# Reshaping an antibody against a STAS/SEC14 domain protein

A methionine sits on a helix of our target, its flexible, oily side chain about a turn away from a pair of glutamates. Nearby runs a strand whose backbone offers hydrogen bonds. This mixed surface belongs to a STAS/SEC14 domain-containing protein from Hymenobacteraceae, and the binder facing it is an antibody Fv with a heavy chain (HC) and a light chain (LC).

Target sequence: MSIIAQNLFYQMQVERERNLIIIEAKGCWNSPEEIPFYLLHLKESLSLVQPGFSVLFDLRQLEEFSHAVRFYRVEAQKLMLSAGICQLVEVHDLSKTMSLLSMAIAEETGIPLNIFDCLQDARAWLSELRQR

Starting design: VH: EVQLVQSGAEVKKPGESLKISCKGSGYTFTSNRMGWVRQMPGKGLEWMGIINRNIGLTRYSPSFQGQVTISADKSISTAYLQWSSLKASDTAMYYCARRERNAGIKKSKDYWGQGTLVTVSS VL: QSVLTQPPSVSGAPGQRVTISCTGSSSNIGPFGRVHWYQQLPGTAPKLLIYGNNNRASGVPDRFSGSKSGTSASLAITGLQSEDEADYYCQSFDNSLNIRVFGGGTKLTVL

In silico complex, binder last:
């Protein structure tokens, strides 16, 4: 397991043995200046996985997400697709996460998105997928 | 063999309710998203909406918002399209569709149901 | 009117090359737009041919290709065969309307 970044807005890590990138979003993502290295850290993480990898994106601690940074998620998903992502798995708190926005972004990029409301279910599903 | 199997054709009268289904079979699909498409007789394809079946959230095309209900039952891998009161203008073929990706070869494939013909007439 | 404009029909002889255009705007077929193409044979469900502008779906022969330039996309079919006679639809996501949109469709006739 390699920790790529840890700051006030996200933690990003790679589990090479599982071919998995884990991103935990937190705080408020209201402007590009708050997360200036997000795409760079993602590119570093992508260099540590092989095609057929998955991404677990935990959004439950993300308090706000403005449209000013929407294109960062679009660009991140384009990078993932280019690198040969198998599945993007998002974990949402349905009482506060903007789940309809996540769906729209994935419709725009065409990334294979699966949404769960529980981290345990998301991890169990990813473990089952890998064994195939 | 991968299949999306839709419920059979329906002949209805205006004002009646209807719920049609689309079930995945013969394969463990990785996507939890299911889309619906309308094709009126002799016309082109119209996107209606998409559901994420795990969390039951649906996005509609504006012309279909409030006109139909898209729902799902994740326990049986089935999506539904439902009308509370049919109109003659609802006469059409209705398709369900989903996309799967084989990351190993970086290719995608759509799976479409066979279609459900809905005829609404007096 | 469709947001994406396609010619209503095109025709070609067996063995020839035909193209089908799909004209949109910067909000659907722009620098970041991803255009998909579908074939619908008579009496059957649509089938994905091309996704993400120029990627062939699984099982699609290499005589089918897609391209994008500016706010227009094109499907090309080489070595035209009688079984290619079908309706063809382009599709993209419109980021101004925040929805998926289909073109009006093009009927291909093989002469």
């Amino acid at each position: 397991m390699s920790i790529i970044a840890q700051n006030l807005f996200y933690q990003m890590q790679v589990e090479r043995e599982r071919n998995l990138i884990i991103i935990e979003a937190k705080g408020c993502w209201n402007s590009p200046e708050e997360i200036p290295f997000y795409l760079l850290h993602l590119k570093e993480s992508l260099s540590l996985v092989q095609p057929g990898f998955s991404v677990l994106f935990d959004l439950r601690q993300l308090e706000e997400f403005s449209h000013a940074v929407r294109f960062y998620r679009v660009e991140a998903q384009k990078l993932m697709l280019s690198a040969g992502i198998c599945q993007l798995v998002e974990v949402h708190d349905l009482s506060k996460t903007m789940s309809l926005l996540s769906m729209a972004i994935a419709e725009e990029t065409g990334i294979p998105l699966n949404i769960f409301d529980c981290l345990q279910d998301a991890r169990a599903w990813l473990s089952e997928l890998r064994q195939r | 063999e991968v299949q999306l199997v839709q419920s059979g054709a329906e002949v209805k009268k205006p004002g009646e309710s209807l719920k049609i289904s689309c079930k995945g079979s013969g394969y463990t699909f990785t996507s939890n998203r299911m889309g619906w498409v309308r094709q009126m007789p002799g016309k082109g394809l119209e996107w209606m909406g998409i559901i994420n079946r795990n969390i039951g959230l649906t996005r509609y095309s504006p012309s279909f918002q409030g006109q139909v209900t898209i729902s799902a039952d994740k326990s049986i891998s089935t999506a539904y399209l439902q009308w509370s009161s049919l109109k003659a203008s609802d006469t059409a073929m209705y398709y369900c569709a989903r996309r799967e990706r084989n990351a190993g070869i970086k290719k995608s494939k759509d799976y479409w149901g066979q279609g459900t013909l809905v005829t609404v007439s007096s | 009117q469709s947001v994406l404009t396609q010619p209503p029909s095109v025709s070609g002889a067996p063995g020839q090359r035909v193209t089908i255009s799909c004209t949109g705007s910067s909000s659907n077929i722009g620098p970041f737009g991803r255009v998909h193409w579908y074939q619908q044979l008579p009496g059957t469900a649509p089938k994905l041919l091309i996704y993400g502008n120029n990627n062939r779906a699984s099982g699609v022969p290499d005589r089918f290709s897609g391209s994008k330039s500016g706010t227009s996309a094109s499907l090309a079919i080489t070595g035209l065969q009688s079984e290619d006679e079908a309706d063809y639809y382009c599709q993209s996501f419109d980021n101004s309307l925040n929805i998926r949109v289909f073109g009006g469709g093009t009927k291909l006739t093989v002469l």

Numbering runs sequentially along each chain, with no antibody numbering scheme. Nobody has measured binding here; all the structures and effects come from a structure prediction model. Each step changes the working design, meaning the best one so far, and is judged against it.

## Step 1: LC Phe32Gly and LC Asn98Leu

The predicted effect of LC Phe32Gly with LC Asn98Leu on binding is detrimental. Beforehand, LC Phe32 only grazes target Glu75 and Lys78, and LC Asn98 grazes target Arg70 and Ala104. Afterward, the model cannot place the binder reliably, which such faint contacts hardly explain. The starting design stays.

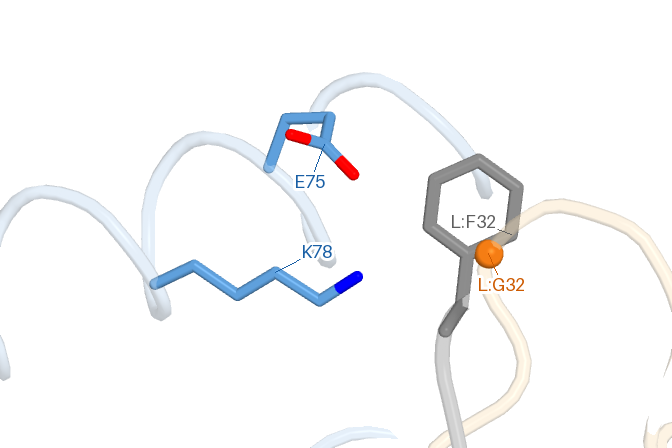
LC Phe32Gly, with the old side chain in gray, the new residue in orange, and target Glu75 and Lys78 in blue. Only one of the repeated predictions is pictured each time, with dashes for its possible hydrogen bonds; the text follows the consensus of the predictions, so the two can differ.

## Step 2: HC Gly104Leu and LC Asn98Leu

The HC Gly104Leu and LC Asn98Leu changes compromise predicted affinity. HC Gly104 has no consistent partner on the target, and LC Asn98 is marginal. The variant yields no trustworthy binding geometry, so the cause is unclear, and neither change is kept.

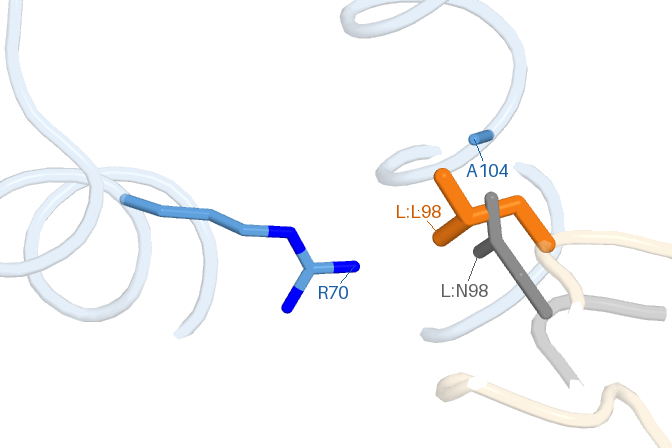
LC Asn98Leu with target Arg70 and Ala104.

## Step 3: HC Arg33Trp, LC Phe32Gly and LC Asn98Leu

If the binder takes on HC Arg33Trp, LC Phe32Gly and LC Asn98Leu, its complex is predicted to form far more readily. HC Arg33 hydrogen bonds to the backbone of target Ile111. In a shifted pose, the tryptophan bonds to the backbone of target Leu113 and lies against Met103 and Ile115. The new LC residues only skim the surface.

Step 1 tests the same LC changes alone, so the tryptophan makes the difference. Its ring plausibly suits this spot by covering nonpolar side chains while still donating a hydrogen bond. All three changes enter the working design.

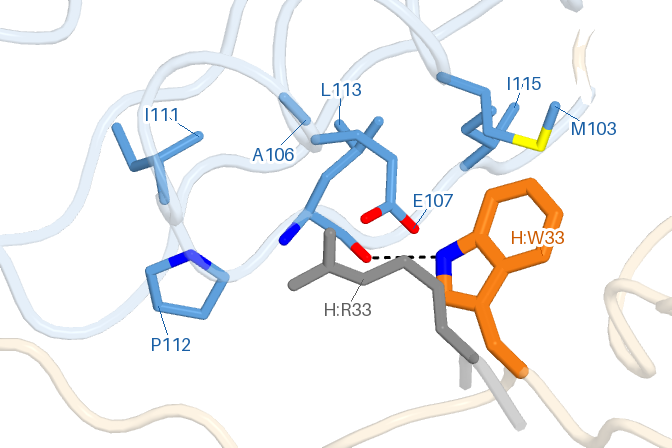
HC Arg33Trp among target residues including Met103, Ile111, Leu113 and Ile115.

## Step 4: HC Ala103Val and LC Phe93Met

The variant with HC Ala103Val and LC Phe93Met is expected to bind far worse. LC Phe93 rests on target Met103, Ala104 and Glu107, while HC Ala103 brushes target Leu81, Ile85 and Pro112. No reliable pose emerges afterward. Losing the flat ring or crowding the loop with a branched valine could be responsible, and both changes are dropped.

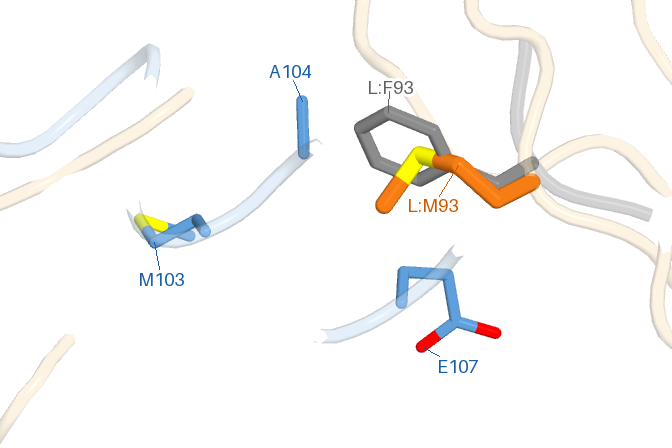
LC Phe93Met with target Met103, Ala104 and Glu107.

## Step 5: HC Trp33Gln and HC Gly104Leu

The modelled effect of HC Trp33Gln with HC Gly104Leu is favorable. Glutamine gives up the tryptophan's contacts and simply leans on target Leu113. Leucine reaches target Pro51, whereas glycine only skirted Gly84 and Ile85, and the pose shifts. The new nonpolar contact may outweigh the lost ring, though the effects cannot be separated. Both changes carry forward.

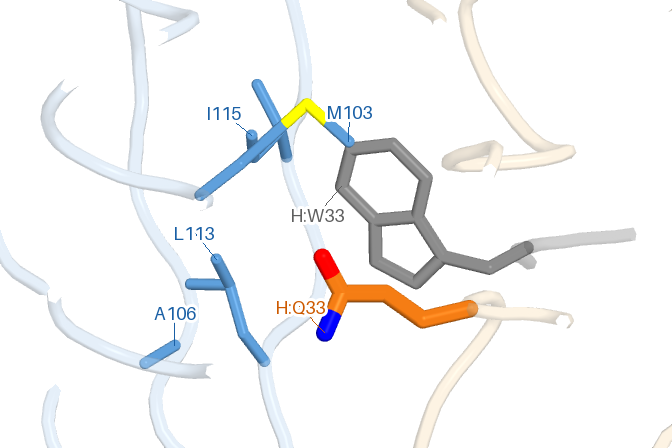
HC Trp33Gln with target Met103, Ala106, Leu113 and Ile115.

## Step 6: HC Asn54Tyr and HC Ile55Val

The HC Asn54Tyr and HC Ile55Val changes leave predicted affinity about where it is. Tyrosine keeps asparagine's contact with target Phe116 but trades a hydrogen bond to the Ile115 backbone for one to Asp121. Valine touches target Leu94 and Phe116 as well as isoleucine's partner, Ile115. The exchange seems even, and the working design stands.

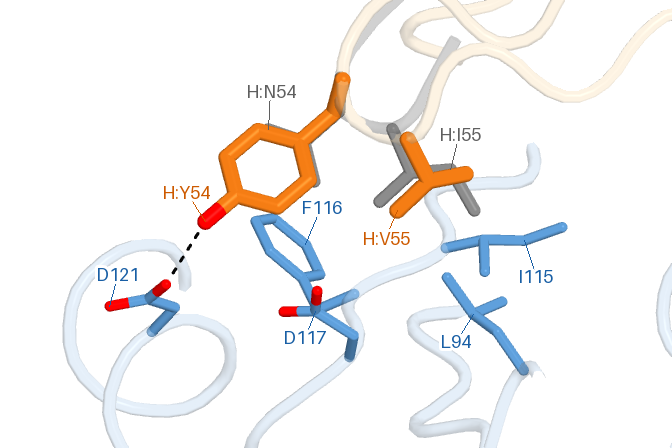
HC Asn54Tyr and HC Ile55Val with target Leu94, Ile115, Phe116, Asp117 and Asp121.

## Step 7: LC Arg34Trp and LC Phe93Tyr

With LC Arg34Trp and LC Phe93Tyr, the complex is predicted to form less readily. Tryptophan settles against target Lys78, Leu81 and Thr109, replacing arginine's glancing contacts, and tyrosine keeps phenylalanine's partners. However, LC Arg100 loses its salt bridge to target Glu107, which may cost more than the added packing returns. Neither change stays.

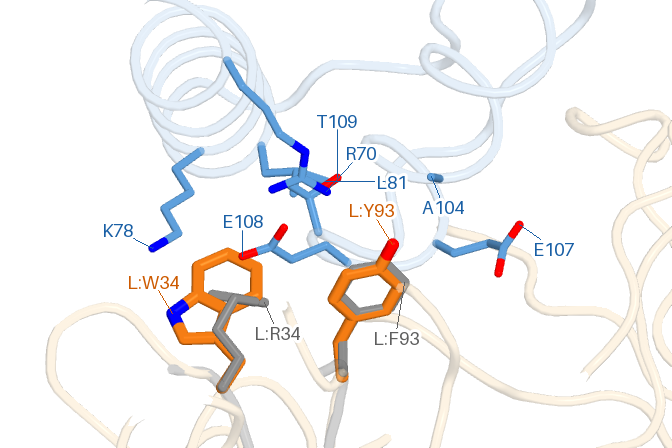
LC Arg34Trp and LC Phe93Tyr with target residues including Lys78, Leu81, Glu107 and Thr109.

## Step 8: HC Ser108Glu and LC Leu98Ile

The variant with HC Ser108Glu and LC Leu98Ile binds better, according to the prediction. The glutamate just reaches target Gly110, where serine had no regular contact. Isoleucine sits against target Leu100, while leucine only grazed His67, Arg70 and Leu101. Firmer nonpolar packing may help, but the pose also moves and rearranges other contacts. Both changes join the working design.

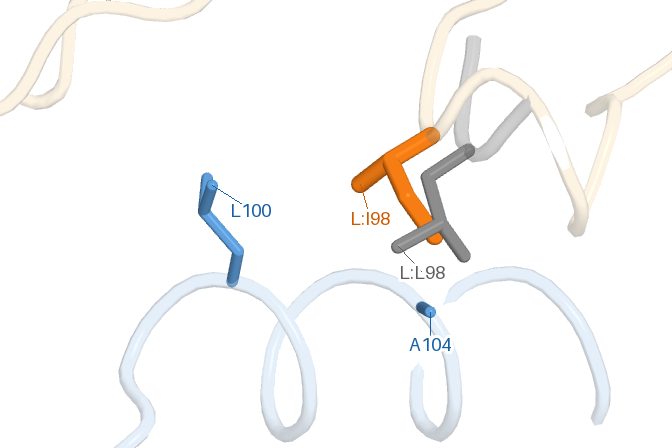
LC Leu98Ile with target Leu100 and Ala104, the old binder laid onto the new pose.

## Step 9: HC Ile50Val and LC Phe93His

The computed effect of HC Ile50Val with LC Phe93His on binding is detrimental. The shorter valine nearly loses isoleucine's contact with target Met103. Histidine still meets target Ala104 and Glu107, though with a smaller, more polar ring, and LC Asn95 loses its hydrogen bond to target Arg70. Thinner nonpolar cover of the helix is a possible cause. The pair is set aside.

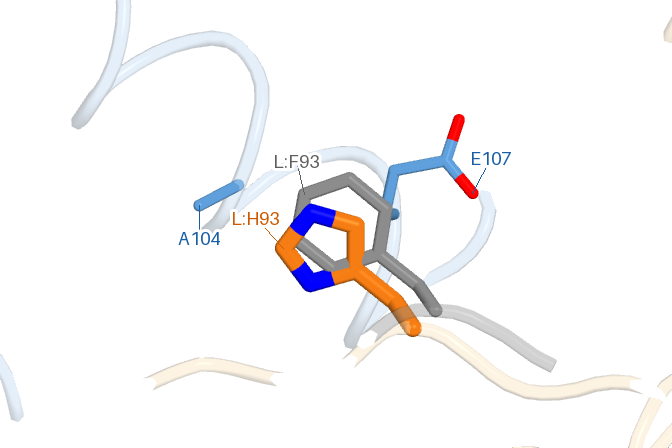
LC Phe93His with target Ala104 and Glu107.

## Step 10: HC Gln33Trp and HC Leu104Ala

The HC Gln33Trp and HC Leu104Ala changes roughly preserve predicted affinity. Glutamine by now only brushes the target, while tryptophan regains target Met103, Ile115 and the Leu113 backbone bond. Alanine, though, loses leucine's hold on target Pro51, Gly52 and Gly84. A gain and a loss may be cancelling, and the working design is unchanged.

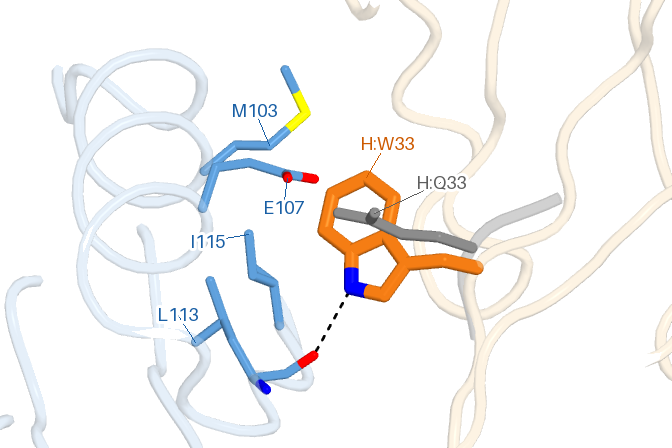
HC Gln33Trp with target Met103, Glu107, Leu113 and Ile115.

## Step 11: HC Gln33Trp and HC Met34Ile

If the binder undergoes HC Gln33Trp and HC Met34Ile, its complex is expected to form more readily. Tryptophan makes the same contacts as in step 10, now with HC Leu104 retained. That suggests the two large side chains are useful together. HC position 34 has no steady target contact before or after, although isoleucine could act indirectly on the loop. Both changes are kept.

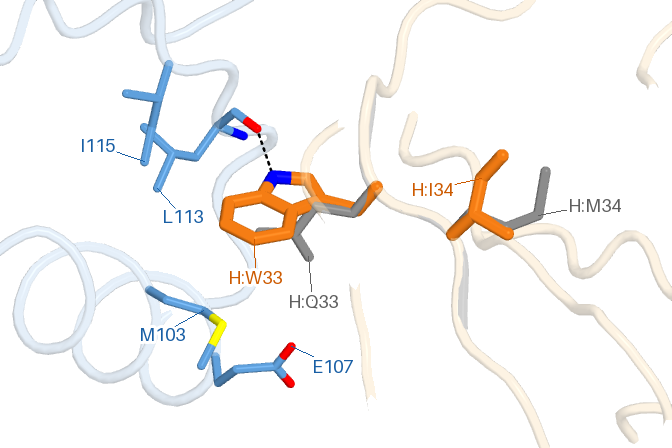
HC Gln33Trp and HC Met34Ile with target Met103, Glu107, Leu113 and Ile115.

## Step 12: HC Ser31Asn and LC Gly32Arg

The variant with HC Ser31Asn and LC Gly32Arg is predicted to bind about equally well. Asparagine, like serine, hardly reaches target Asn114. Arginine firms up glycine's faint contact with target Glu108 but brings its positive charge near target Arg70, perhaps offsetting the benefit. Neither change is adopted.

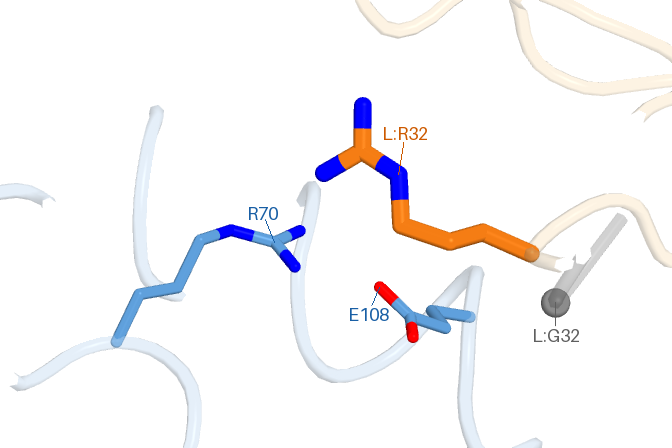
LC Gly32Arg with target Arg70 and Glu108.

## Step 13: HC Asn54Met and LC Gly32Ser

The predicted effect of HC Asn54Met with LC Gly32Ser is favorable. Methionine stays against target Phe116 and gives up asparagine's hydrogen bond to the Ile115 backbone, but HC Asn52 now bonds to that backbone. Serine meets target Glu108 more fully than glycine, without arginine's charge. Either change could be helping, and both enter the working design.

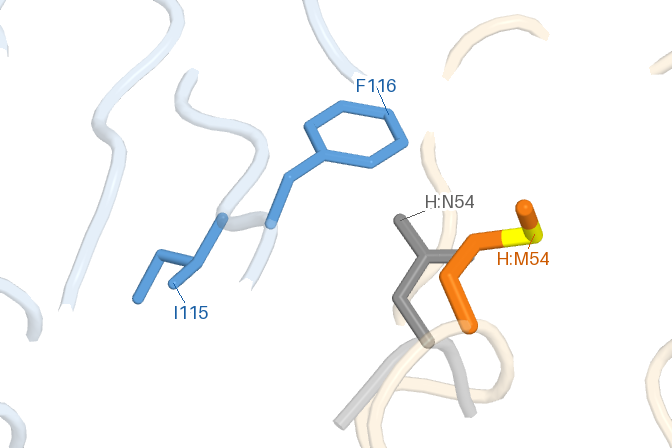
HC Asn54Met with target Ile115 and Phe116.

## Step 14: HC Asn52Tyr and HC Leu57Phe

The HC Asn52Tyr and HC Leu57Phe changes weaken modelled affinity. Tyrosine replaces the bond to the target Ile115 backbone with packing against Met103, Leu113 and Ile115, and HC Trp33 loses its contacts with those very residues. The rings appear to compete for one patch. Phenylalanine adds target Leu100 to leucine's contact with Ser99, but the pair is discarded.

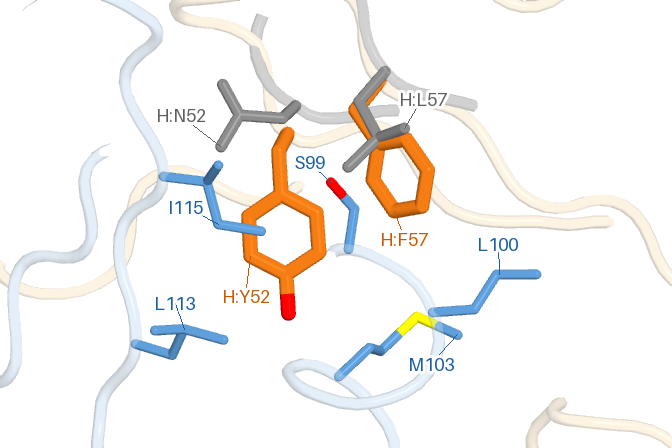
HC Asn52Tyr and HC Leu57Phe with target Ser99, Leu100, Met103, Leu113 and Ile115.

## Step 15: HC Thr28Asp and HC Ser31Arg

Given HC Thr28Asp and HC Ser31Arg, the complex is predicted to form less readily. Threonine rests on target Arg132, yet aspartate makes no lasting contact despite its complementary charge. Arginine likewise loses serine's light touch on target Asn114. Nearby, HC Thr30 and HC Asn32 lose their backbone hydrogen bonds to that target residue, suggesting a disturbed loop. The working design stays.

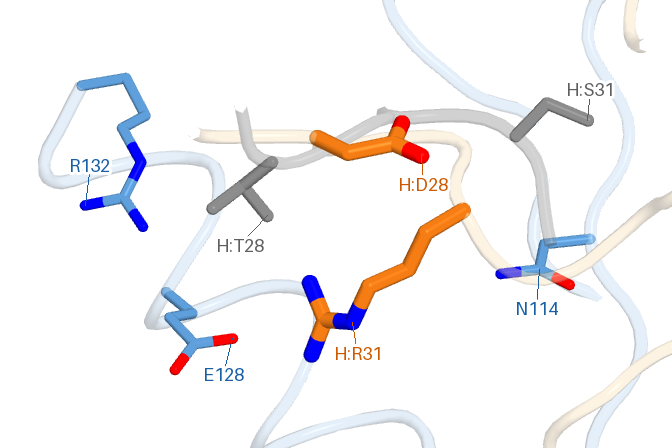
HC Thr28Asp and HC Ser31Arg with target Asn114, Glu128 and Arg132.

## Step 16: HC Asn32Thr and LC Arg34Tyr

The variant with HC Asn32Thr and LC Arg34Tyr is expected to bind far worse. Threonine keeps asparagine's bonds to target Asn114 and adds contacts with Ile115 and Phe116, while tyrosine meets target Thr109 in place of arginine's Gly110.

The damage may lie elsewhere. HC Thr30 loses its backbone bond to target Asn114, and HC Arg101 loses its salt bridge to target Glu107 and its bond to the Ile111 backbone. Other hydrogen bonds form, so the contacts only partly explain a drop this large. Neither change is kept.

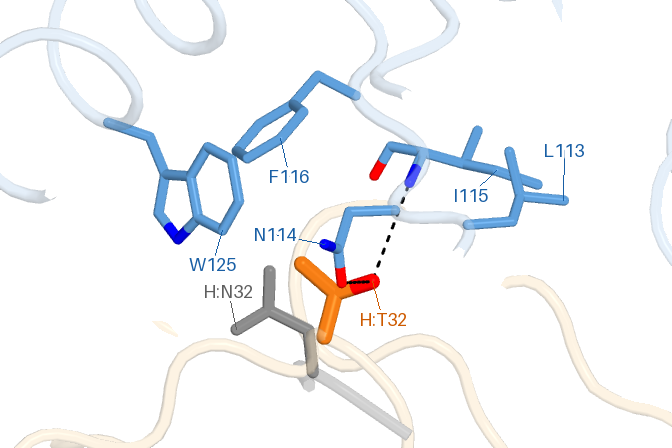
HC Asn32Thr with target Leu113, Asn114, Ile115, Phe116 and Trp125.

## The resulting design

The working design from step 13 is the best overall, with a confidently modelled interface and far better predicted binding than the start. Its net changes are Arg33Trp, Met34Ile, Asn54Met, Gly104Leu and Ser108Glu in the HC, and Phe32Ser and Asn98Ile in the LC.

Final design: VH: EVQLVQSGAEVKKPGESLKISCKGSGYTFTSNWIGWVRQMPGKGLEWMGIINRMIGLTRYSPSFQGQVTISADKSISTAYLQWSSLKASDTAMYYCARRERNALIKKEKDYWGQGTLVTVSS VL: QSVLTQPPSVSGAPGQRVTISCTGSSSNIGPSGRVHWYQQLPGTAPKLLIYGNNNRASGVPDRFSGSKSGTSASLAITGLQSEDEADYYCQSFDNSLIIRVFGGGTKLTVL

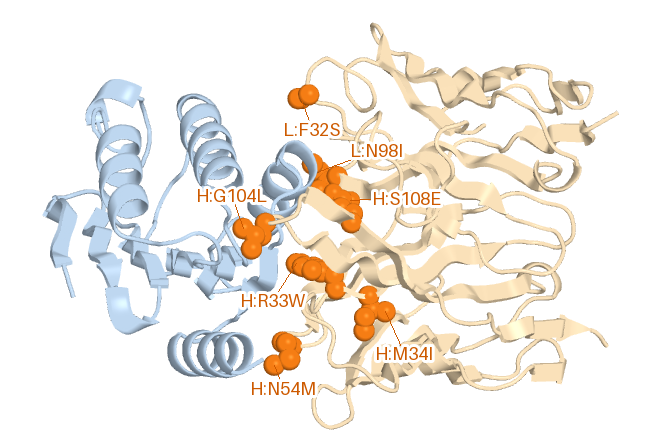
The whole final complex, with the target in pale blue, the binder in pale orange, and side chains that differ from the start as orange spheres.

## What this target wants from a binder

The predictions favor tryptophan at HC 33, covering target Met103 and Ile115 while bonding to the Leu113 backbone. It clearly beats arginine, although glutamine is workable alongside HC Leu104. They also favor nonpolar side chains around it: HC Leu104 at target Pro51, HC Met54 at target Phe116, and LC Ile98 at target Leu100. A small, neutral LC Ser32 fits by target Glu108. Each of these arrives with another change, so individual credit is uncertain.

The favored polar contacts are hydrogen bonds from HC Thr30, Asn32 and Asn52 to the target strand at Asn114 and Ile115, and salt bridges from HC Arg101 and LC Arg100 to target Glu107. Phenylalanine looks worth keeping at LC 93, against the target helix, since every variant replacing it fares worse.

The paired changes argue against a bulky ring at HC 52, aromatic replacements for LC Arg34, and new charges at HC 28 and 31. More broadly, the predictions favor added packing that leaves the bonds to target Asn114 and the salt bridges to target Glu107 intact.